A binder for a site made of a β-strand, a neighbouring helix and their loops has two chemical jobs. It must satisfy the hydrogen-bonding groups of the strand's backbone, and it must fit its side chains to a surface where hydrocarbon and charge lie close together. Here that site belongs to a DUF3301 domain-containing protein from Gammaproteobacteria, and the binder is a nanobody. Every complex described is a model, and every binding outcome is a prediction from such models, not a measurement.

The target sequence is: MSDLLWLATLGTGLWYWWDTVRTQEIAREAGKRACRQAEVQFLDDSVERKRQWFRRNSLGRIQLCRLYFFEFTSDGSQRYQGRVVMFGQSAREVELDAYRIPDEEP

The starting nanobody is: QVQLVESGGGLVQAGGSLRLSCAASGYTDDSYNFGWFRQAPGKEREGVAAMASDGILTLYADSVKGRFTISRDKGKNTVYLQMDSLKPEDTATYYCAAFKSFPYFGKPDQWGQGTQVTVSS

Folding the sequences together gives this model.
């Protein structure tokens, strides 16, 4: 009995660790891609997990979801915040805070 | 030729919700980004929300963050703006816009005709 519980605990822990590493990589790449699209600079080459929750996907299955934050700059003088929403291992949304473009006024 | 038609505007009580739709036609490829702008009487037109062509990258104005959600229907070439927890200051004419570059308060390539949203207290 205890051997089966120990193996199940170890297996669950390994899956969680792998899933955590994988999703953080995917979130980081999604943030970098979003910054390239918006022609802004992705800072620190990293994302920070802020929230984790479960949801039910379109097939009725439970899905582990994560919210990551990152920072970016439009001109190097001010840091802005962006967010990556992960459903499982899929980046569903990347949101950039509104950033000021350099004032090119006449 | 790209054409944008907004719909879904109207009168709603403060704290209520409204969903705007923007039907886009005339696109030959999927390279355009979409956004929503608004203009209140006596004010300059301001950016509200934007979505890149991949449907993943989004940007919101600080005044609407957490209340408005931009989305698109991949199959219908339609962009939506879900507006929740509406406030009287959200009263404006809302415009759908299309961009070749990501819209971060730049000049859009195409405008819609606008739809009026009025939030009463």
């Amino acid at each position: 009995m205890s051997d089966l519980l120990w193996l199940a605990t170890l297996g669950t822990g390994l899956w969680y660790w792998w899933d955590t590493v994988r999703t953080q990589e995917i979130a980081r790449e999604a943030g970098k891609r979003a910054c390239r699209q918006a022609e802004v600079q992705f800072l620190d080459d990293s994302v920070e997990r802020k929230r984790q929750w479960f949801r039910r996907n379109s097939l009725g299955r439970i899905q582990l979801c994560r919210l990551y934050f990152f920072e970016f700059t439009s001109d190097g003088s001010q840091r802005y915040q962006g967010r990556v929403v992960m459903f499982g291992q899929s980046a569903r949304e990347v949101e950039l805070d509104a950033y000021r473009i350099p004032d090119e006024e006449p | 030729q790209v054409q944008l038609v907004e719909s879904g505007g109207g009168l709603v009580q403060a704290g209520g919700s409204l969903r705007l739709s923007c039907a886009a036609s005339g696109y030959t490829d999927d390279s355009y980004n979409f956004g929503w702008f608004r203009q209140a009487p006596g004010k300059e037109r301001e950016g509200v929300a934007a979505m890149a062509s991949d449907g993943i990258l989004t940007l919101y104005a600080d005044s609407v963050k957490g209340r408005f959600t931009i989305s698109r229907d991949k199959g219908k070439n339609t962009v939506y703006l879900q507006m929740d927890s509406l406030k009287p200051e959200d009263t404006a004419t809302y415009y759908c816009a299309a961009f070749k570059s990501f819209p971060y308060f730049g000049k859009p390539d195409q405008w819609g005709q606008g739809t009026q949203v009025t939030v009463s207290s």

Numbering runs sequentially along each chain, without an antibody scheme. At the start, the binder's CDR2 lies along the target strand, with Ile56 and Thr58 making backbone hydrogen bonds to it, while CDR3 rests on the target's Ala38, Tyr99 and Ile101. Each trial makes replacements in the incumbent, the best design so far, and is compared with it.

The first trial is Asp54→Lys/Gly55→Val in CDR2. Asp54 hydrogen-bonds to the target's Gln37, and Gly55 grazes the target's Arg92. In predicted binding, the advantage goes to the incumbent by a wide margin. The variant finds no reliable pose. Reversing a charge and stiffening a glycine position could each disturb the loop, and the trial cannot separate them.

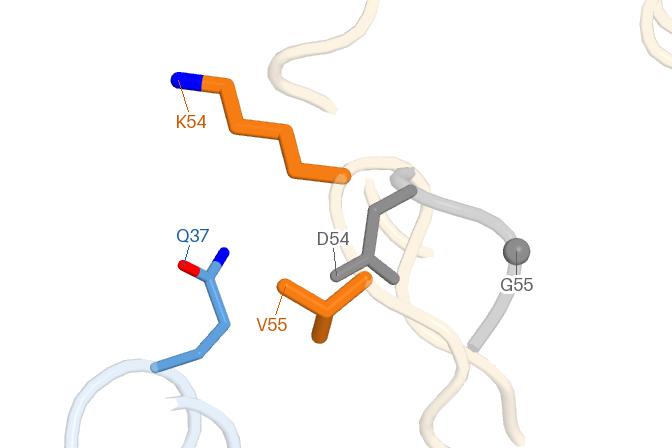
Asp54→Lys/Gly55→Val near the target's Gln37, with old side chains in gray, new ones in orange and target residues in blue. Each close-up shows one of several predicted models, with close polar atoms joined by dashes; the text follows the consensus of the predictions, so the two can differ.

Leu57→Val alters a CDR2 side chain that packs against the target's Ala34, Gln37, Val94 and Leu96. Upon this replacement, the complex is predicted to form less readily. No pose is well defined. Valine is shorter and branches next to the backbone, so it probably cannot fill the space between helix and strand as leucine does.

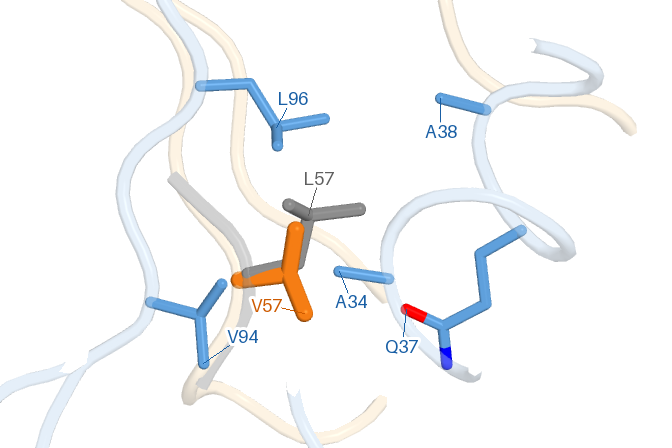
Leu57→Val among the target's Ala34, Gln37, Ala38, Val94 and Leu96.

Next comes Ile56→Thr/Phe105→Leu. Ile56 lies against the target's Glu93 and Val94 and pairs with the Val94 backbone, while Phe105 in CDR3 has no lasting target contact. Predicted binding deteriorates sharply, and the model cannot place the variant with confidence. Threonine can make the same backbone bonds but offers less nonpolar surface, a plausible cost, though the other replacement may share the blame.

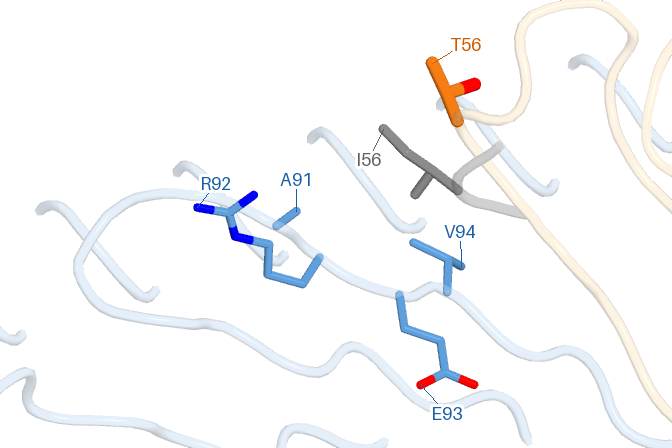
Ile56→Thr beside the target strand from Ala91 to Val94.

Ser101→Arg changes a CDR3 residue with no steady hold on the target. The prediction is a better binder. The arginine forms a salt bridge with the target's Glu39, suggesting that a long cationic side chain reaches a partner that serine cannot. An unfavorable approach of the binder's Lys65 to the target's Arg83 also disappears in this model. The variant becomes the incumbent.

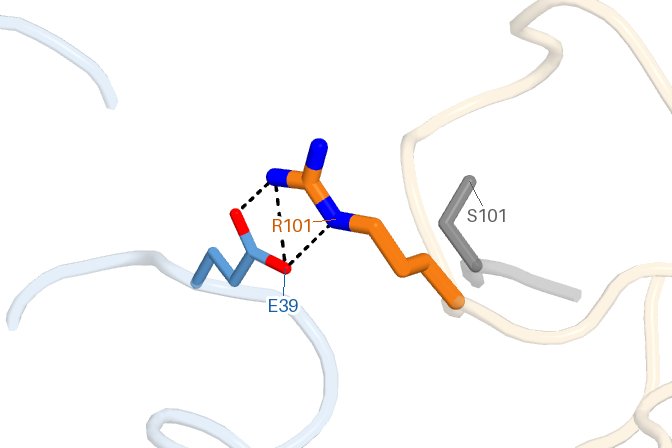
Ser101→Arg and the target's Glu39.

Now Asp54→Ser is examined. In the incumbent, Asp54 makes a salt bridge with the target's Arg33 as well as its hydrogen bond to Gln37. Predicted binding is greatly diminished, and no dependable pose emerges. Serine is neutral and shorter, so loss of the carboxylate is the likely cause, consistent with the earlier result involving lysine here.

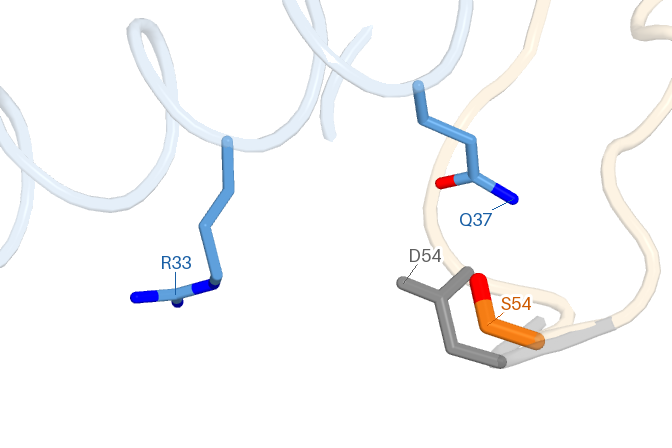
Asp54→Ser near the target's Arg33 and Gln37.

In Ala52→Gly/Phe105→Tyr, the CDR2 alanine only brushes the target's Gln37, and the phenylalanine has no regular partner. Against the incumbent, the predicted advantage goes to the variant. Gly52 still brushes Gln37, Tyr105 lightly touches the target's Ile101, and the binder's Leu57 loses its packing on Ala34 and Val94. These contacts do not explain the gain, and neither replacement can be credited alone. Both are carried forward.

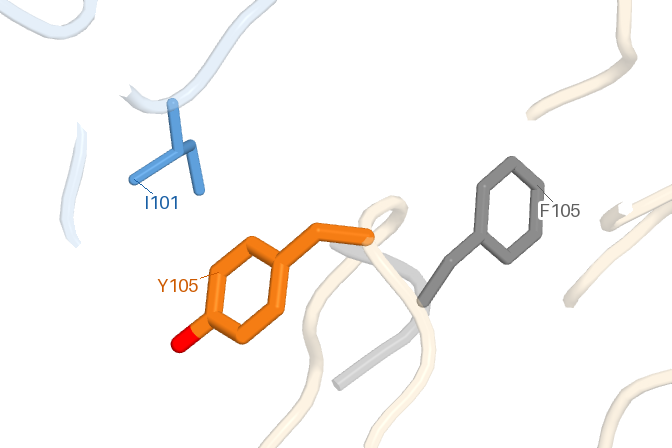
Phe105→Tyr and the target's Ile101.

Arg101→Glu reverses the charge of the binder residue paired with the target's Glu39. With this replacement, the modelled complex forms much less readily. Two carboxylates now sit close together, and repulsion in place of attraction is the likely reason. The binder's Leu57 regains contact with Ala34, evidently without making up the loss.

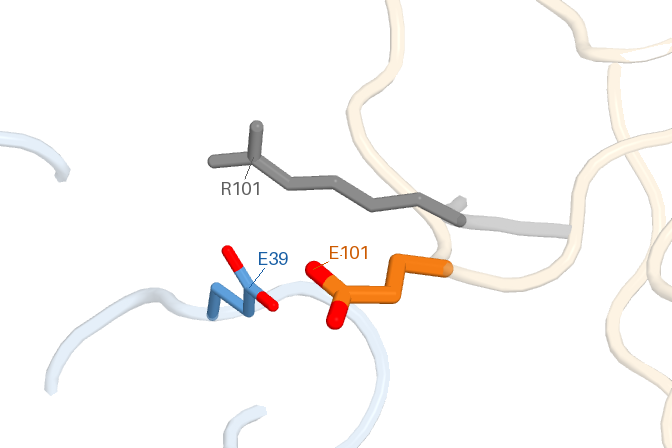
Arg101→Glu and the target's Glu39.

Leu59→Pro/Phe102→Leu involves both loops: Leu59 rests on the target's Tyr99, and Phe102 on its Ala38. Computed binding falls far below the incumbent's, with no settled pose. Proline may distort the backbone beside the strand pairing, and leucine lacks the flat face of a ring. Either could be responsible.

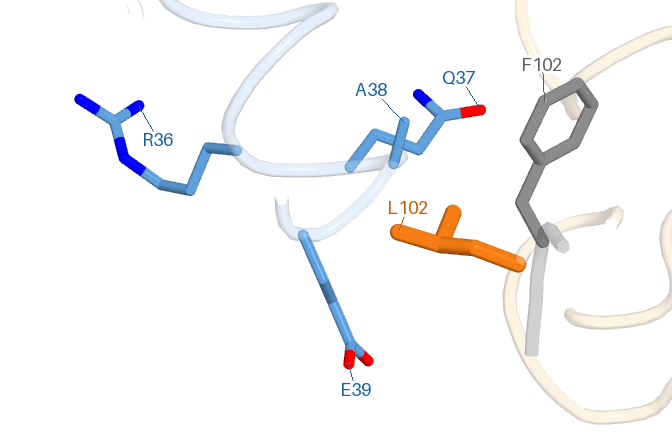
Phe102→Leu by the target's Arg36, Gln37, Ala38 and Glu39, with the variant superposed on the earlier design's pose.

Arg101→Val puts a small nonpolar group where arginine bridges to the target's Glu39. The result is a worse predicted binder. Valine hardly reaches Glu39, although the binder's Leu57 recovers its packing on Ala34 and Val94. The loss is milder than with glutamate, which fits an electrostatic reading of this position: positive is favored, neutral is poorer, and negative is poorest.

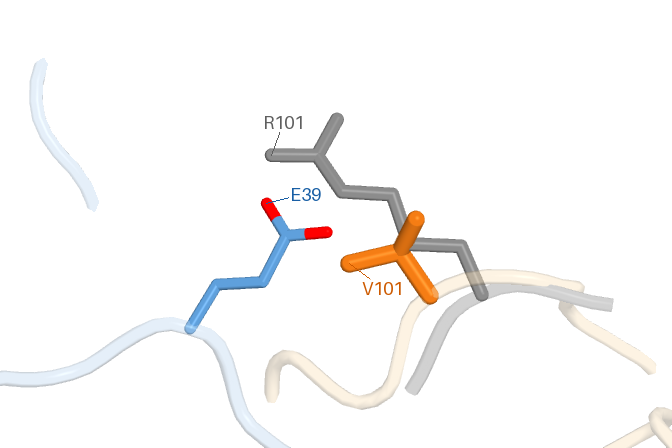
Arg101→Val and the target's Glu39.

Consider Ser53→Asn/Phe102→Tyr. Ser53 in CDR2 skims the target's Gln37, and Phe102 packs against Ala38. The pair strongly diminishes predicted binding and leaves the pose uncertain. Both replacements add polar bulk near the target helix, where there may be little room, but their separate effects are unknown.

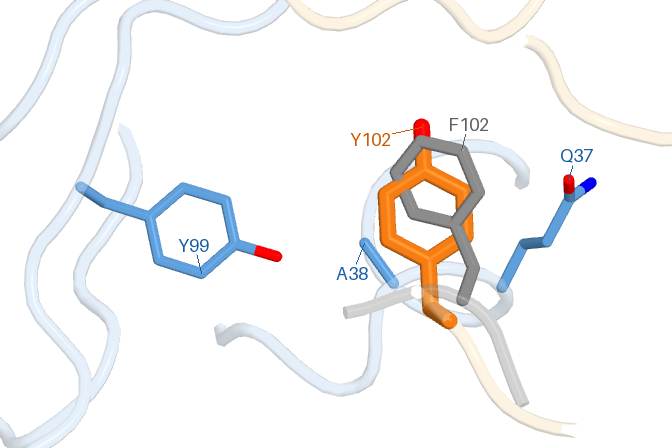
Phe102→Tyr near the target's Gln37, Ala38 and Tyr99, with the variant superposed on the earlier design's pose.

Phe99→Gly removes a CDR3 ring that makes no consistent contact with the target. The predicted advantage lies with the variant. Glycine makes no contact either, but the binder's Leu59 gains packing on the target's Leu96 and Asp97. The effect is presumably indirect, perhaps a change in CDR3 shape that lets the nanobody seat more closely. This variant is the new incumbent.

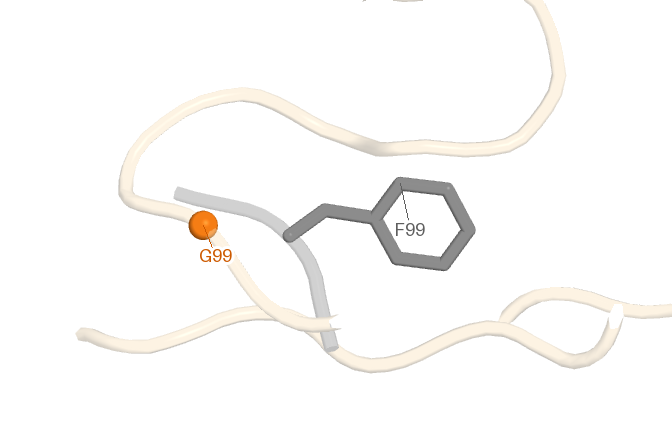
Phe99→Gly in the binder, with no target residue near enough to draw.

Phe102→Val changes only the ring that lies on the target's Ala38. The complex is expected to form far less readily. Valine touches both Gln37 and Ala38, and the binder's Tyr105 gains a hydrogen bond to the backbone of the target's Tyr99. However, the binder's Thr58 loses packing on Glu93, and its Leu59 on Asp97 and Ala98. The phenyl ring may therefore help position the whole interface, a reading compatible with the leucine and tyrosine variants.

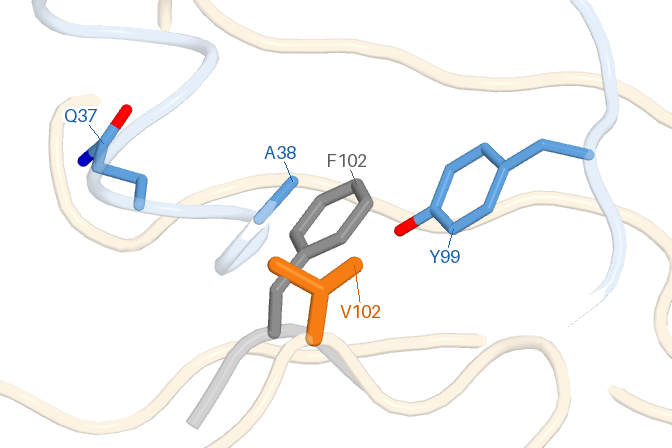
Phe102→Val near the target's Gln37, Ala38 and Tyr99.

Leu59→Tyr enlarges a side chain that now packs along the target's Leu96, Asp97, Ala98 and Tyr99. Predicted binding deteriorates greatly, and no convincing pose is found. Together with the proline variant, this suggests a spot shaped for leucine, where a rigid ring fits badly.

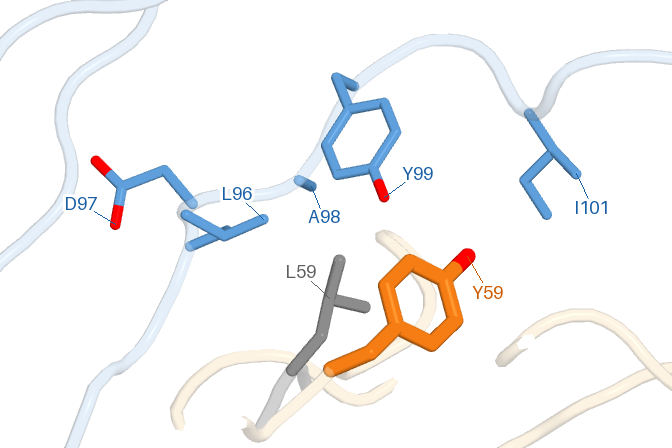
Leu59→Tyr beside the target's Leu96, Asp97, Ala98, Tyr99 and Ile101.

In Asn33→Asp/Asp54→Ser, both original binder residues, one in CDR1 and one in CDR2, make only glancing contact with the target's Gln37. The prediction is a much worse binder, without a trustworthy pose. Serine at 54 was already costly alone, and a new carboxylate in CDR1 does not rescue it. Since Asp54 touches so little in this incumbent, it may also help shape its own loop.

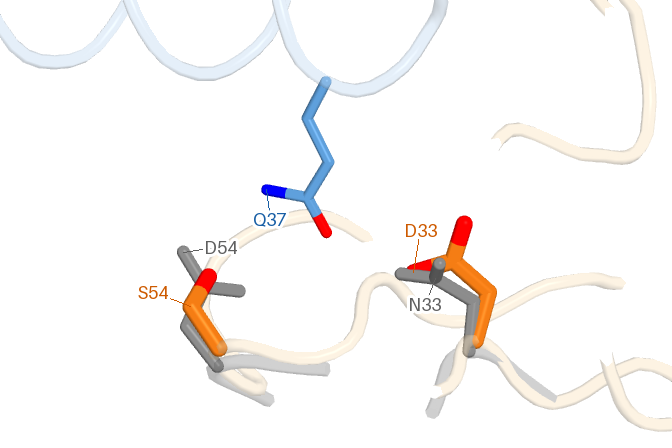
Asn33→Asp/Asp54→Ser near the target's Gln37, with the variant superposed on the earlier design's pose.

Leu57→Arg is examined at a position that packs on the target's Gln37 and Leu96. Modelled binding is severely diminished, and the variant has no clear placement. A long, charged side chain probably suits this largely nonpolar gap poorly. With the valine result, it suggests that both shape and hydrophobicity matter here.

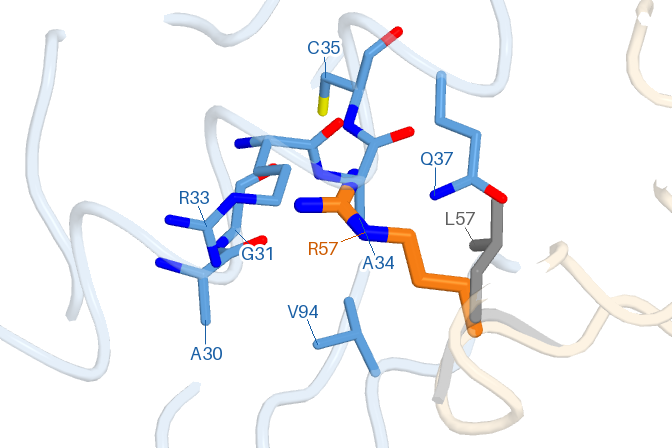
Leu57→Arg between the target helix, including Arg33, Ala34 and Gln37, and the target's Val94.

Thr28→Ile/Ser31→Thr changes two CDR1 residues, neither in steady contact with the target. The predicted advantage goes to the incumbent. The new side chains also stay clear of the target, so the contacts offer no explanation.

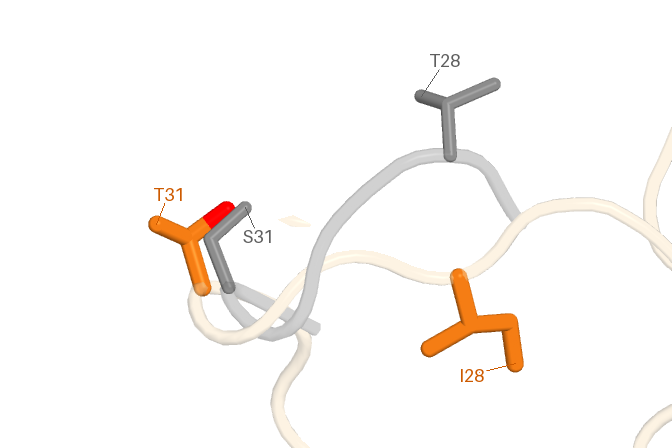
Thr28→Ile/Ser31→Thr, with the old binder superposed on the new pose and no target residue near enough to draw.

The best design overall carries Ala52→Gly/Phe99→Gly/Ser101→Arg/Phe105→Tyr. It is predicted to bind far better than the start, and its modelled interface is moderately confident.

Its sequence is: QVQLVESGGGLVQAGGSLRLSCAASGYTDDSYNFGWFRQAPGKEREGVAAMGSDGILTLYADSVKGRFTISRDKGKNTVYLQMDSLKPEDTATYYCAAGKRFPYYGKPDQWGQGTQVTVSS

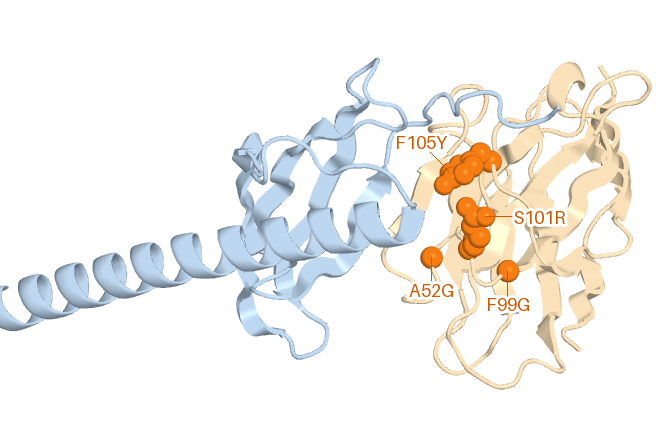
The final complex, with the target in pale blue, the binder in pale orange and side chains that differ from the start as orange spheres.

For this target, the predictions favor a CDR2 paired with the strand, with the binder's Ile56 and Thr58 bonding to the backbone of the target's Val94, and Thr58 also to that of Leu96. They favor leucine at binder position 57, against Gln37 and Leu96, and at 59, along the target's Leu96 to Tyr99. Position 54 prefers aspartate. In CDR3, they favor arginine at 101 opposite the target's Glu39, phenylalanine at 102 on Ala38, and glycine over phenylalanine at 99. Tyr105 packs on the target's Ile101, but its benefit cannot be separated from that of Gly52. The binder's framework adds Tyr60 against Glu95 and Lys65 bridging to Asp97, though that lysine again lies near the target's Arg83 in the final model.

The predictions argue against placing an acid opposite the target's Glu39, removing the binder's carboxylate at 54, shortening or charging Leu57, putting a ring at 59, or shrinking Phe102.